A nanobody against heat shock protein HspQ

The starting design was a 122-residue nanobody (VHH) modelled against HspQ, a heat shock protein from Alphaproteobacteria.

Target sequence: MQFSETKFYIGQIINHKRFNYRGVIIDVDLSYSGTEEWYLKMAKSKPSKEQPWYYVIVNNSEIETYVAESNINIDRTGLPINHPQIYTYFDDLTSEGYILKNNNLT

Starting binder sequence: QVQLVETGGGLVQAGGSLRLSCAASGNTSTIFETGWYRQAPGKQRELVAAILFYGLTDYADSVQGRFTISRDNAKNAVYLQMNSLTPEDTAVYFCNALKLGTLRKGDDGDYWGQGTQVTVSS

Co-folded model of the target and the binder:
Amino acid sequence: MQFSETKFYIGQIINHKRFNYRGVIIDVDLSYSGTEEWYLKMAKSKPSKEQPWYYVIVNNSEIETYVAESNINIDRTGLPINHPQIYTYFDDLTSEGYILKNNNLT
Amino acid sequence: QVQLVETGGGLVQAGGSLRLSCAASGNTSTIFETGWYRQAPGKQRELVAAILFYGLTDYADSVQGRFTISRDNAKNAVYLQMNSLTPEDTAVYFCNALKLGTLRKGDDGDYWGQGTQVTVSS
């Protein structure tokens, strides 16, 4: 209802619906928490700010992006994410996604 | 840091074509979007075309169907093929790169080349 109503979780592997890239969630805001300038410049489809927005490191890149819940699905491949920062955030890949490392991410 | 160098500008007659090149050097691995902007004398800089790391392209209405943006990842280069040029395309053309690194550490940025002049004579 009103608390932690997120569809996805930190460490979950996801797929972007429109651009079909894979990534792993490293953090979440319960609503859009970026600047208006960033939204106008970067959020091409103009998804609602009043939904969860996820920080995602993108497979086969060095990119971190910020995506609306409405734009992503669960990844169906189960394959690892290739990103140089993967083990900055996570320890291991399991059947349920990556396990968040909790000792040095700030 | 990212350095951008534009080449390929020059003088061309109306109806002609030019190909601009933008070579990127430095820390280019987190470039999210590369694009071409132009600025005519007395006017604001405007977007011409952009290409995102996942391949989506965007064009200004005034150049749609005449200009094509492309990328060569091996050379870290982005190109603008400009066909059917008119005097209204006369401007300084700038390459721009948007970098998205680790957002929560402020590792994002907006980088510009020095520009290359395109002059289309009637």
């Amino acid at each position: 209802m009103q608390f932690s109503e997120t569809k996805f979780y930190i460490g979950q592997i996801i797929n972007h619906k429109r651009f079909n890239y894979r990534g792993v969630i490293i953090d979440v805001d319960l609503s859009y928490s970026g600047t208006e300038e960033w939204y106008l410049k970067m959020a091409k489809s103009k998804p609602s700010k009043e939904q969860p927005w996820y920080y995602v490191i993108v497979n086969n890149s060095e990119i971190e992006t910020y995506v609306a819940e409405s734009n992503i699905n669960i990844d169906r491949t189960g394959l690892p994410i290739n990103h140089p920062q993967i083990y900055t955030y996570f320890d291991d890949l399991t059947s349920e996604g990556y396990i968040l490392k909790n000792n040095n991410l700030t | 840091q990212v350095q951008l160098v534009e080449t390929g500008g020059g003088l061309v007659q109306a109806g002609g074509s030019l190909r601009l090149s933008c070579a990127a050097s430095g820390n280019t691995s987190t470039i999210f979007e590369t694009g071409w902007y132009r600025q005519a004398p007395g006017k604001q800089r405007e977007l011409v075309a952009a290409i995102l790391f996942y391949g989506l392209t965007d064009y200004a209405d005034s150049v749609q169907g005449r200009f094509t943006i492309s990328r060569d990842n091996a050379k870290n280069a982005v190109y603008l093929q400009m066909n059917s040029l008119t005097p209204e395309d006369t401007a300084v053309y700038f390459c721009n790169a948007l970098k998205l690194g680790t957002l929560r550490k402020g590792d994002d940025g907006d980088y510009w080349g020095q520009g290359t002049q395109v002059t289309v004579s009637s």

All three binder loops met the target. CDR1 lay against target M42, E62 and I63, and its E33 formed a salt bridge with target K44. CDR2 covered a hydrophobic patch made of target F19, Y21, V58 and I63. CDR3 rested on target M42, Y55 and Y66 and paired charges with target D27 and K41. Numbering is sequential along each chain and follows no antibody scheme.

All structures and outcomes here were computed, and none was measured in an experiment. Each step made one substitution in the binder and was compared with the baseline, the best design up to that point.

1. G101->N replaced a CDR3 glycine that grazed target E64. The variant was predicted to be about as good a binder as the baseline and was not kept. It could not be placed reliably on the target, leaving the asparagine's contacts unknown.

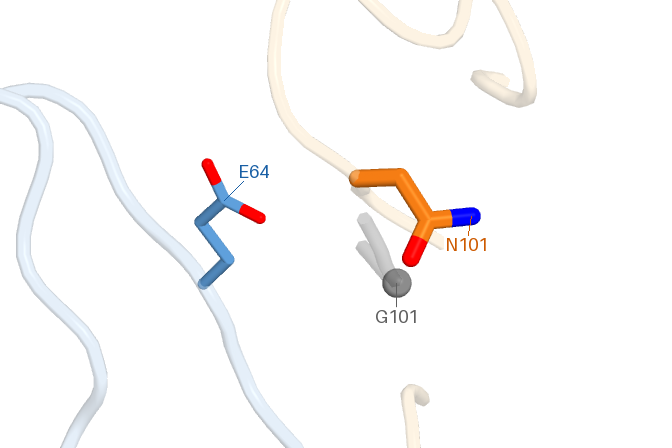
G101->N near target E64, with the old residue in gray, the new one in orange and the target in blue. The close-ups each come from a single predicted structure, whose polar contacts are dashed; only those that persist from model to model count as bonds in the text.

2. S29->G removed a CDR1 side chain that hydrogen-bonded to target E62. Predicted binding resembled that of the baseline, which stayed in place. Glycine only brushed target E62 and I63, suggesting that the hydrogen bond contributed little.

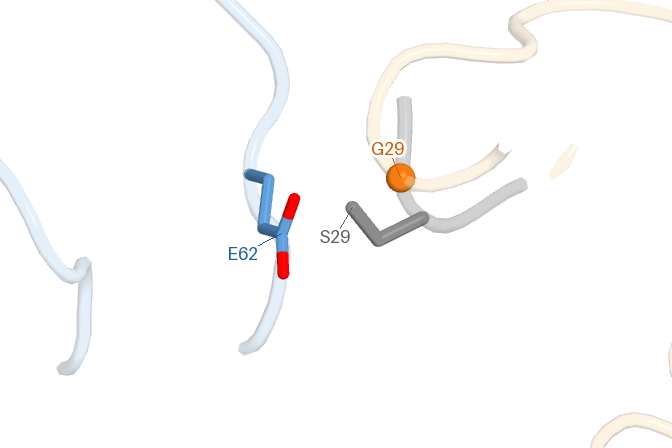
S29->G beside target E62.

3. F53->E put an acid in place of a CDR2 ring that lay against target V58 and I63. Once it was introduced, the modelled interaction weakened. No reliable pose emerged, but a carboxylate would probably be costly to bury against these nonpolar side chains.

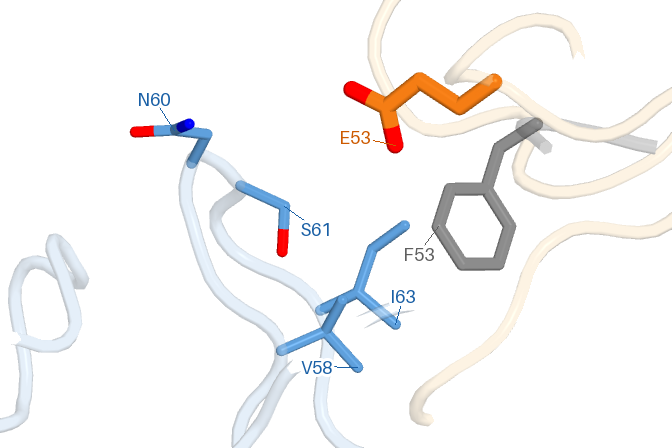
F53->E with target V58, N60, S61 and I63.

4. Y54->N exchanged a CDR2 ring resting on target F19 and Y21 for a small amide. The variant was predicted to be a far better binder and became the baseline. Asparagine hydrogen-bonded to the backbone of target F19, while binder F32 gained contact with target F19 and Y21, and binder F53 with target Y21. The bulky tyrosine may have kept its neighbours off this aromatic patch.

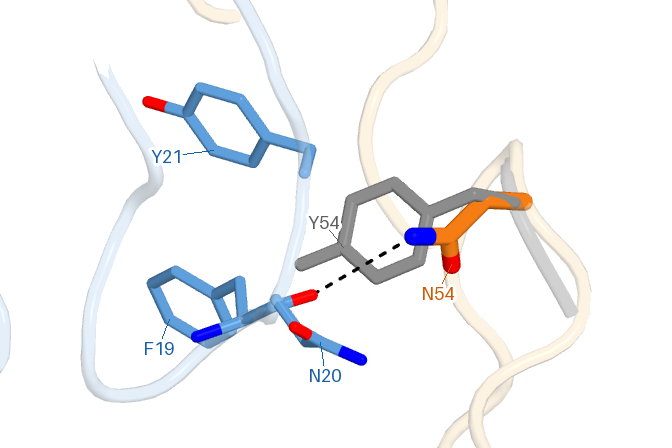
Y54->N with target F19, N20 and Y21, the old binder laid onto the new pose.

5. T30->F enlarged a CDR1 residue that leaned on target E62. Computed binding trailed that of the baseline. Phenylalanine kept that contact and binder R104 gained a salt bridge to target E64, but binder S29 lost its hydrogen bond to target E62 and binder T102 left target Y55. The ring probably suited this acidic surface poorly.

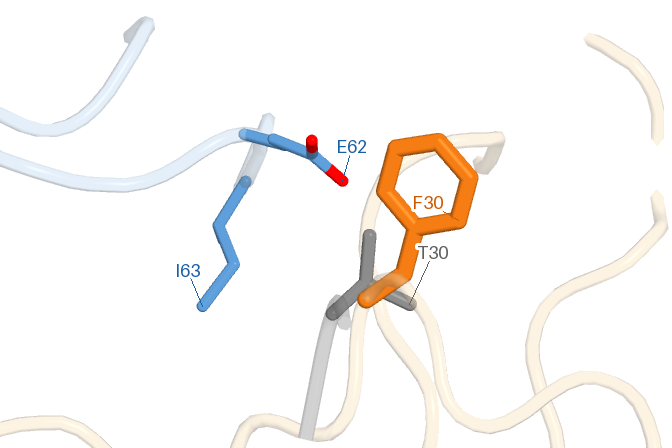
T30->F beside target E62 and I63.

6. F53->L changed the CDR2 ring that now nestled among target Y21, V58, S61 and I63. With leucine introduced, the predicted interaction weakened sharply. The pose was uncertain, but the result suggested that hydrophobicity alone could not replace the flat ring.

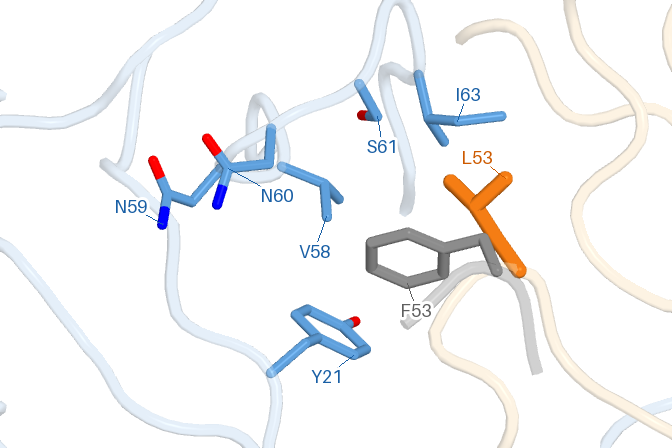
F53->L among target Y21, V58, S61 and I63.

7. D110->K reversed the charge of a CDR3 residue that, in this baseline, only skimmed target K41. The variant was predicted to be a comparable binder and was not adopted. Lysine also skimmed target K41, while binder N54 gained a hydrogen bond to the backbone of target N20 and binder T102 met target T65. Charge seemed to matter little at so loose a contact.

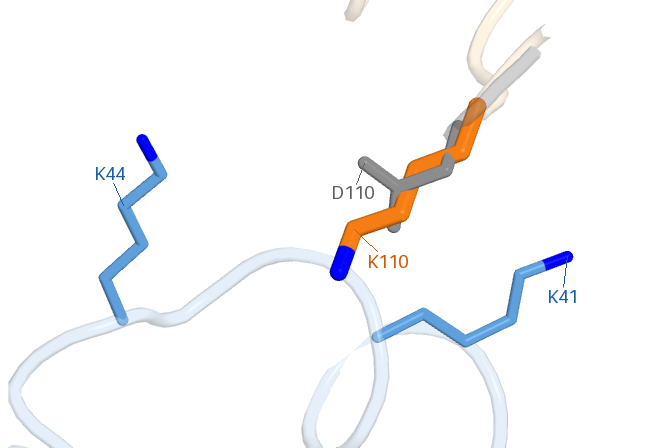
D110->K near target K41 and K44.

8. K99->A shortened a CDR3 lysine that scarcely reached target M42. Predicted binding far surpassed that of the baseline, and the substitution was carried forward alongside Y54->N. Alanine made no lasting target contact. Binder F32 gained packing against target T65 and binder R104 against target D27, while binder T102 lost its packing with target Y55 and E64, and binder L103 with target G34. Removing a long, charged side chain may have let the loop settle more favorably.

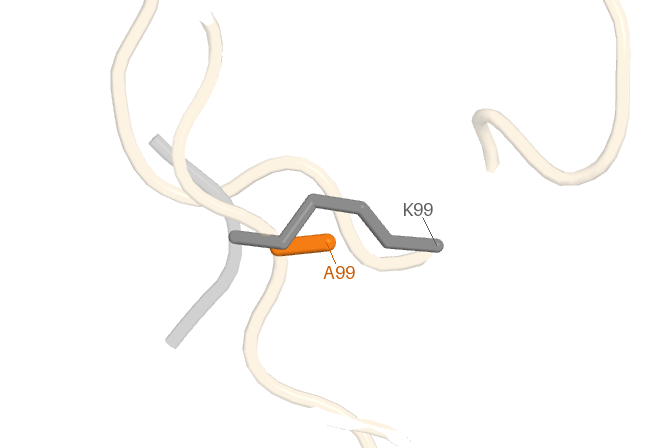
K99->A, with no target residue close enough to be drawn.

9. R104->Q neutralized a CDR3 arginine that lay along target Y55 and D27 and formed a salt bridge with the latter. Once glutamine was in place, the computed interaction weakened. It only grazed target Y55, although binder S29 gained packing against target E62. The lost charge pair and shorter reach were the likely causes.

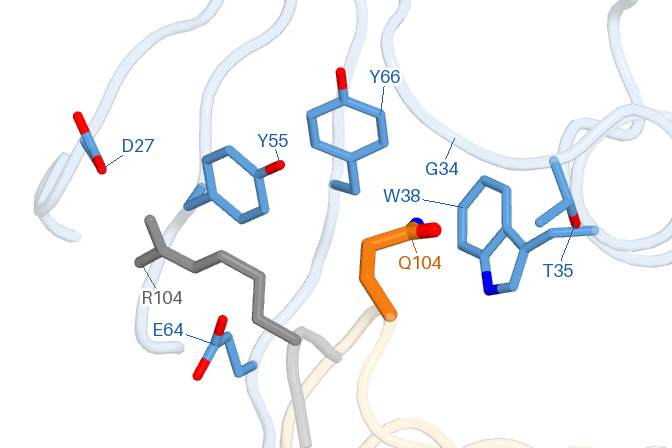
R104->Q with target D27, Y55 and surrounding residues.

10. L100->F enlarged a CDR3 residue that touched target M42 and shared a backbone-to-backbone hydrogen bond with target E64. The variant was predicted to be a worse binder than the baseline. The ring reached target W38, M42 and T65, but the backbone bond disappeared, as did the links from binder T30, F32 and D110 to target E62, T65 and K41, respectively. The added bulk probably displaced the loop.

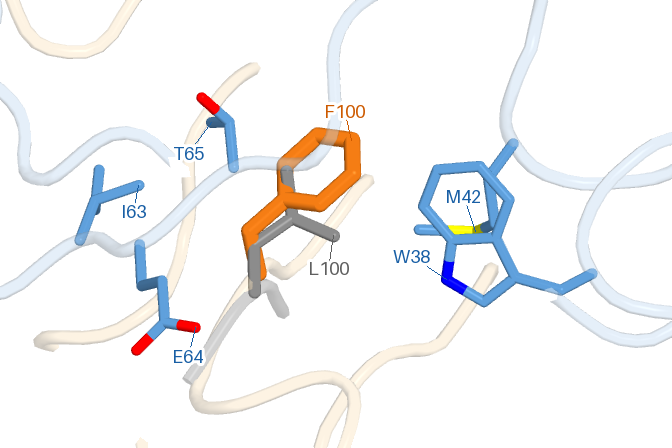
L100->F with target W38, M42, E64 and T65.

11. L103->G removed a CDR3 side chain seated against target W38 and Y66. Modelled binding fell behind that of the baseline. Glycine made only a glancing contact with target E64, so the cost likely came from uncovering the aromatic rings.

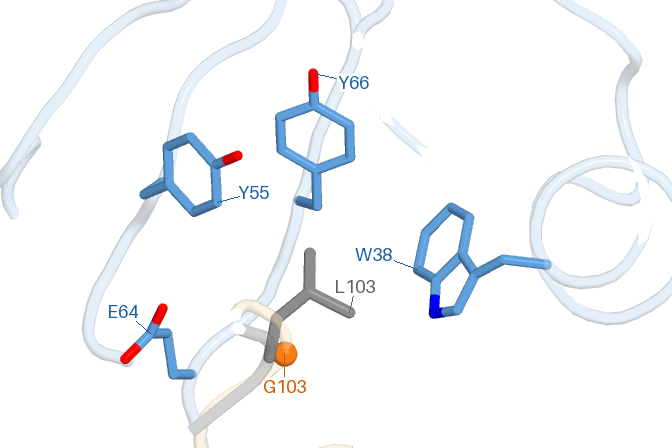
L103->G with target W38, Y55, E64 and Y66.

12. T102->Y placed a large ring at a CDR3 position in faint contact with target E64. On its introduction, the predicted interaction weakened. Tyrosine pressed against target E64 and binder D108 against target W38, but binder T30, F32 and D110 lost the same links as in step 10. A closer local contact apparently came at the expense of the wider fit.

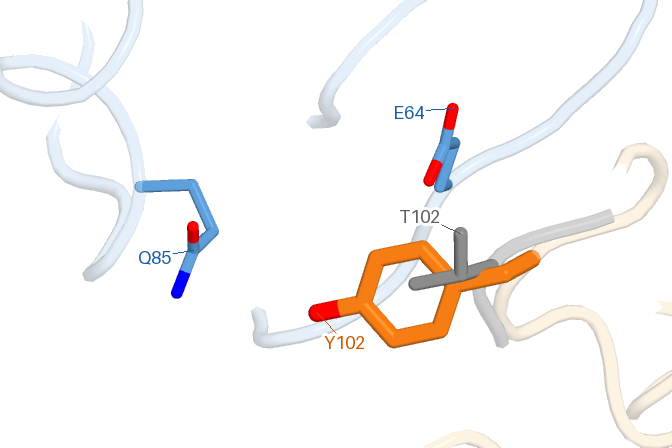
T102->Y near target E64 and Q85.

13. R104->E reversed the charge of the arginine that engaged target D27 and Y55. The variant was expected to be a poorer binder than the baseline. Glutamate found no stable partner, and binder L103 came away from target Y66. Together with step 9, this pointed to a preference for positive charge opposite target D27.

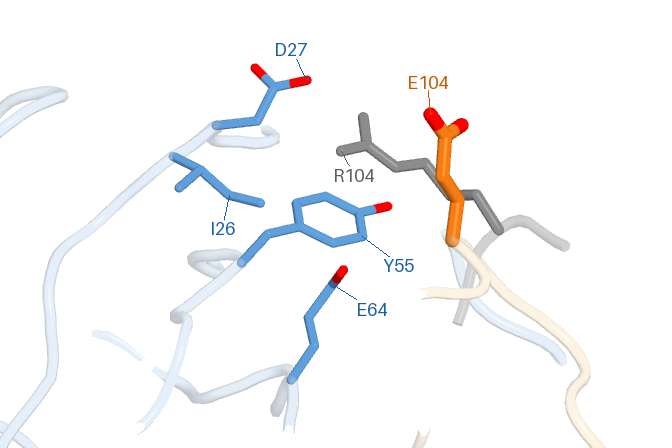
R104->E with target I26, D27, Y55 and E64.

14. F53->Y added a hydroxyl to the ring held by target Y21, V58, S61 and I63. Predicted binding trailed far behind that of the baseline. Tyrosine kept all those partners except target Y21, but binder N54 lost its bond to target F19, and binder T30 and F32 parted from target E62 and T65, respectively. With steps 3 and 6, this implied a site closely fitted to an unsubstituted, nonpolar ring.

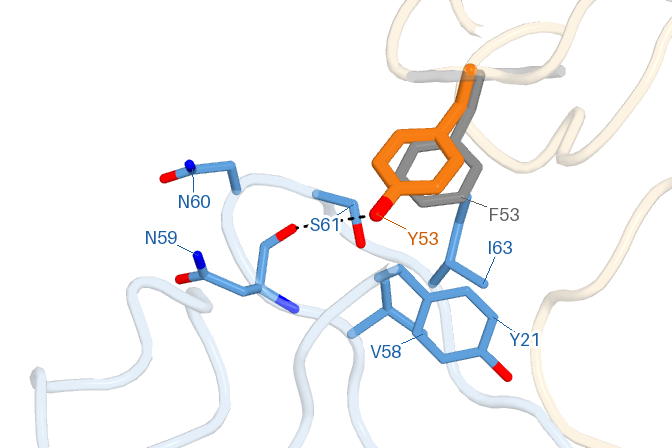
F53->Y among target Y21, V58, S61 and I63.

15. D108->E lengthened a CDR3 acid that hydrogen-bonded to target W38. Once the extra methylene was introduced, the modelled interaction weakened. Glutamate merely brushed target W38, while binder L100 gained target I63 and binder F32 lost target T65. Since the charge was unchanged, the hydrogen bond probably depended on side-chain length.

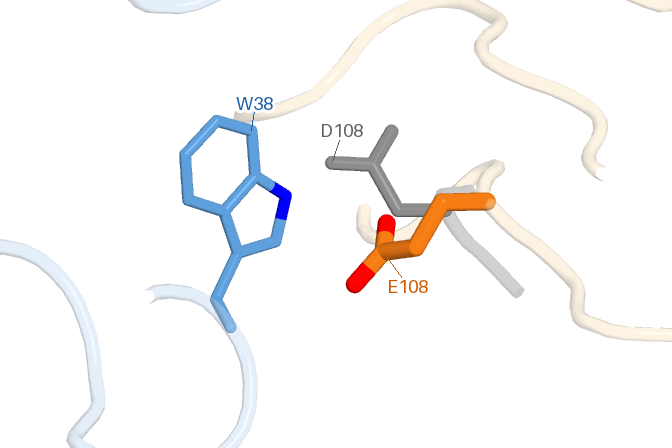
D108->E beside target W38.

16. T30->V swapped a hydroxyl for a methyl on the CDR1 residue adjoining target E62. The variant was predicted to be a worse binder than the baseline. Valine hardly met target E62 and I63, binder F32 left target T65, and binder D110 lost its salt bridge to target K41. As in step 5, a nonpolar replacement seemed ill suited to this acidic neighbour.

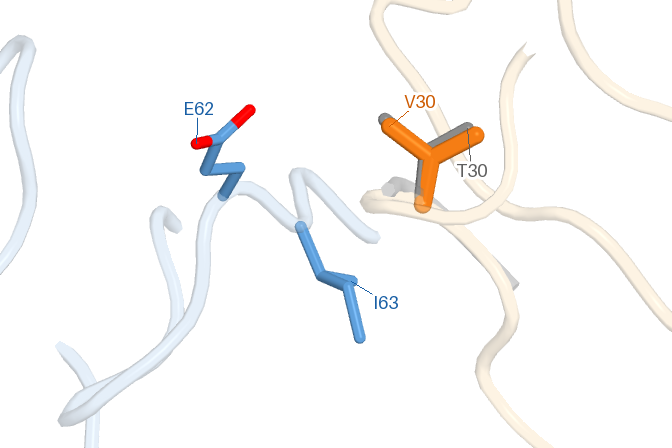
T30->V beside target E62 and I63.

17. A99->R put a long cation where alanine had no persistent target contact. Computed binding fell far short of the baseline's. Arginine found no steady partner either. Binder L100 gained target I63, but the packing that binder F32 and R104 had acquired in step 8 vanished. Like lysine, arginine probably acted indirectly, through the shape or seating of CDR3.

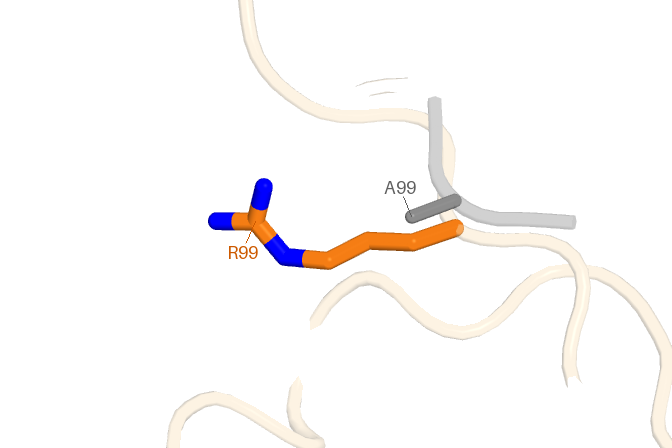
A99->R, with no target residue close enough to be drawn.

18. D110->G removed an aspartate that by now lay against target K41 in a salt bridge. With glycine introduced, the predicted interaction weakened greatly. Little contact with target K41 remained, and binder F32 lost target T65. Because lysine had been tolerated here in an earlier baseline, added backbone flexibility may have mattered more than the lost charge.

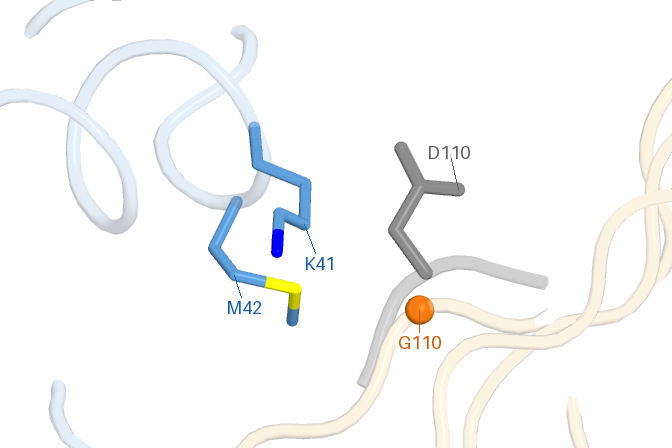
D110->G near target K41 and M42.

19. T102->G stripped the side chain from the CDR3 threonine that lightly touched target E64. The variant was predicted to be a better binder and became the baseline. Glycine remained in light contact with target E64, and binder D110 lost its salt bridge to target K41, so the contacts did not explain the gain. Given step 12, the loop may have fitted best with little bulk here.

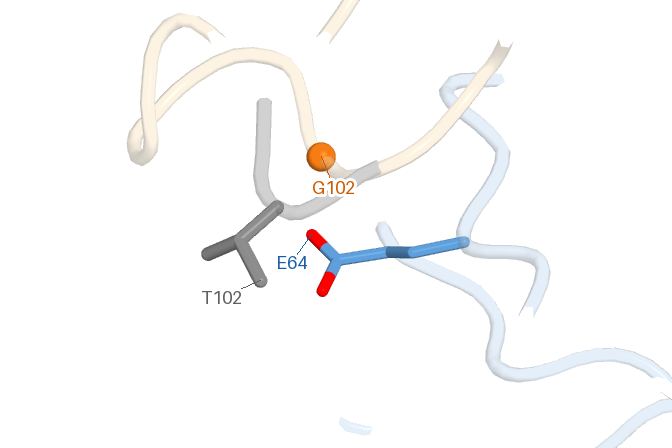
T102->G near target E64.

The best design overall was Y54->N + K99->A + T102->G. It was predicted to bind far better than the starting design, and its interface was modelled with confidence.

Final binder sequence: QVQLVETGGGLVQAGGSLRLSCAASGNTSTIFETGWYRQAPGKQRELVAAILFNGLTDYADSVQGRFTISRDNAKNAVYLQMNSLTPEDTAVYFCNALALGGLRKGDDGDYWGQGTQVTVSS

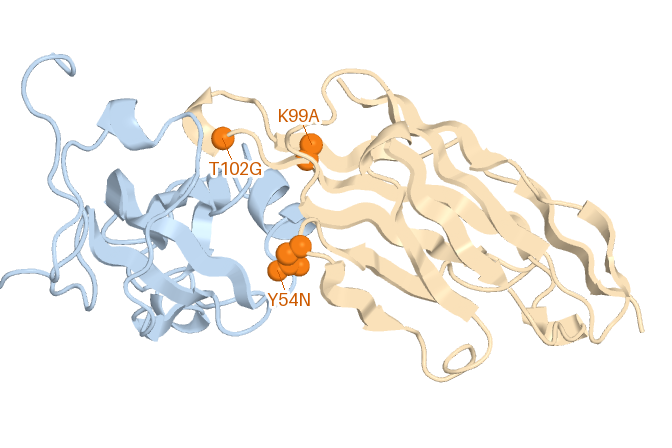
The final complex, with the target in pale blue, the binder in pale orange and the side chains that differ from the start as orange spheres.

The predictions favored a binder that fitted closely around the hydrophobic patch of target F19, Y21, V58 and I63. Binder F32, L52, F53 and L56 covered it. Position 53 called for phenylalanine over glutamate, leucine or tyrosine, and position 54 for a small amide able to bond to the target backbone.

In CDR3, they favored leucine at 103 against target W38 and Y66, arginine at 104 opposite target D27, and the short acid at 108 beside target W38. Leucine at 100 preserved the backbone pairing with target E64, and in CDR1 a small polar threonine at 30 suited target E62. Binder E33 and K105 formed salt bridges with target K44 and E64, respectively, but neither was varied.

The predictions also favored small residues where the binder made little contact: alanine at 99 and glycine at 102. They argued against long cations at 99, aromatic bulk at 100 or 102, nonpolar replacements at 30, loss of the positive charge at 104, and glycine at 103 or 110.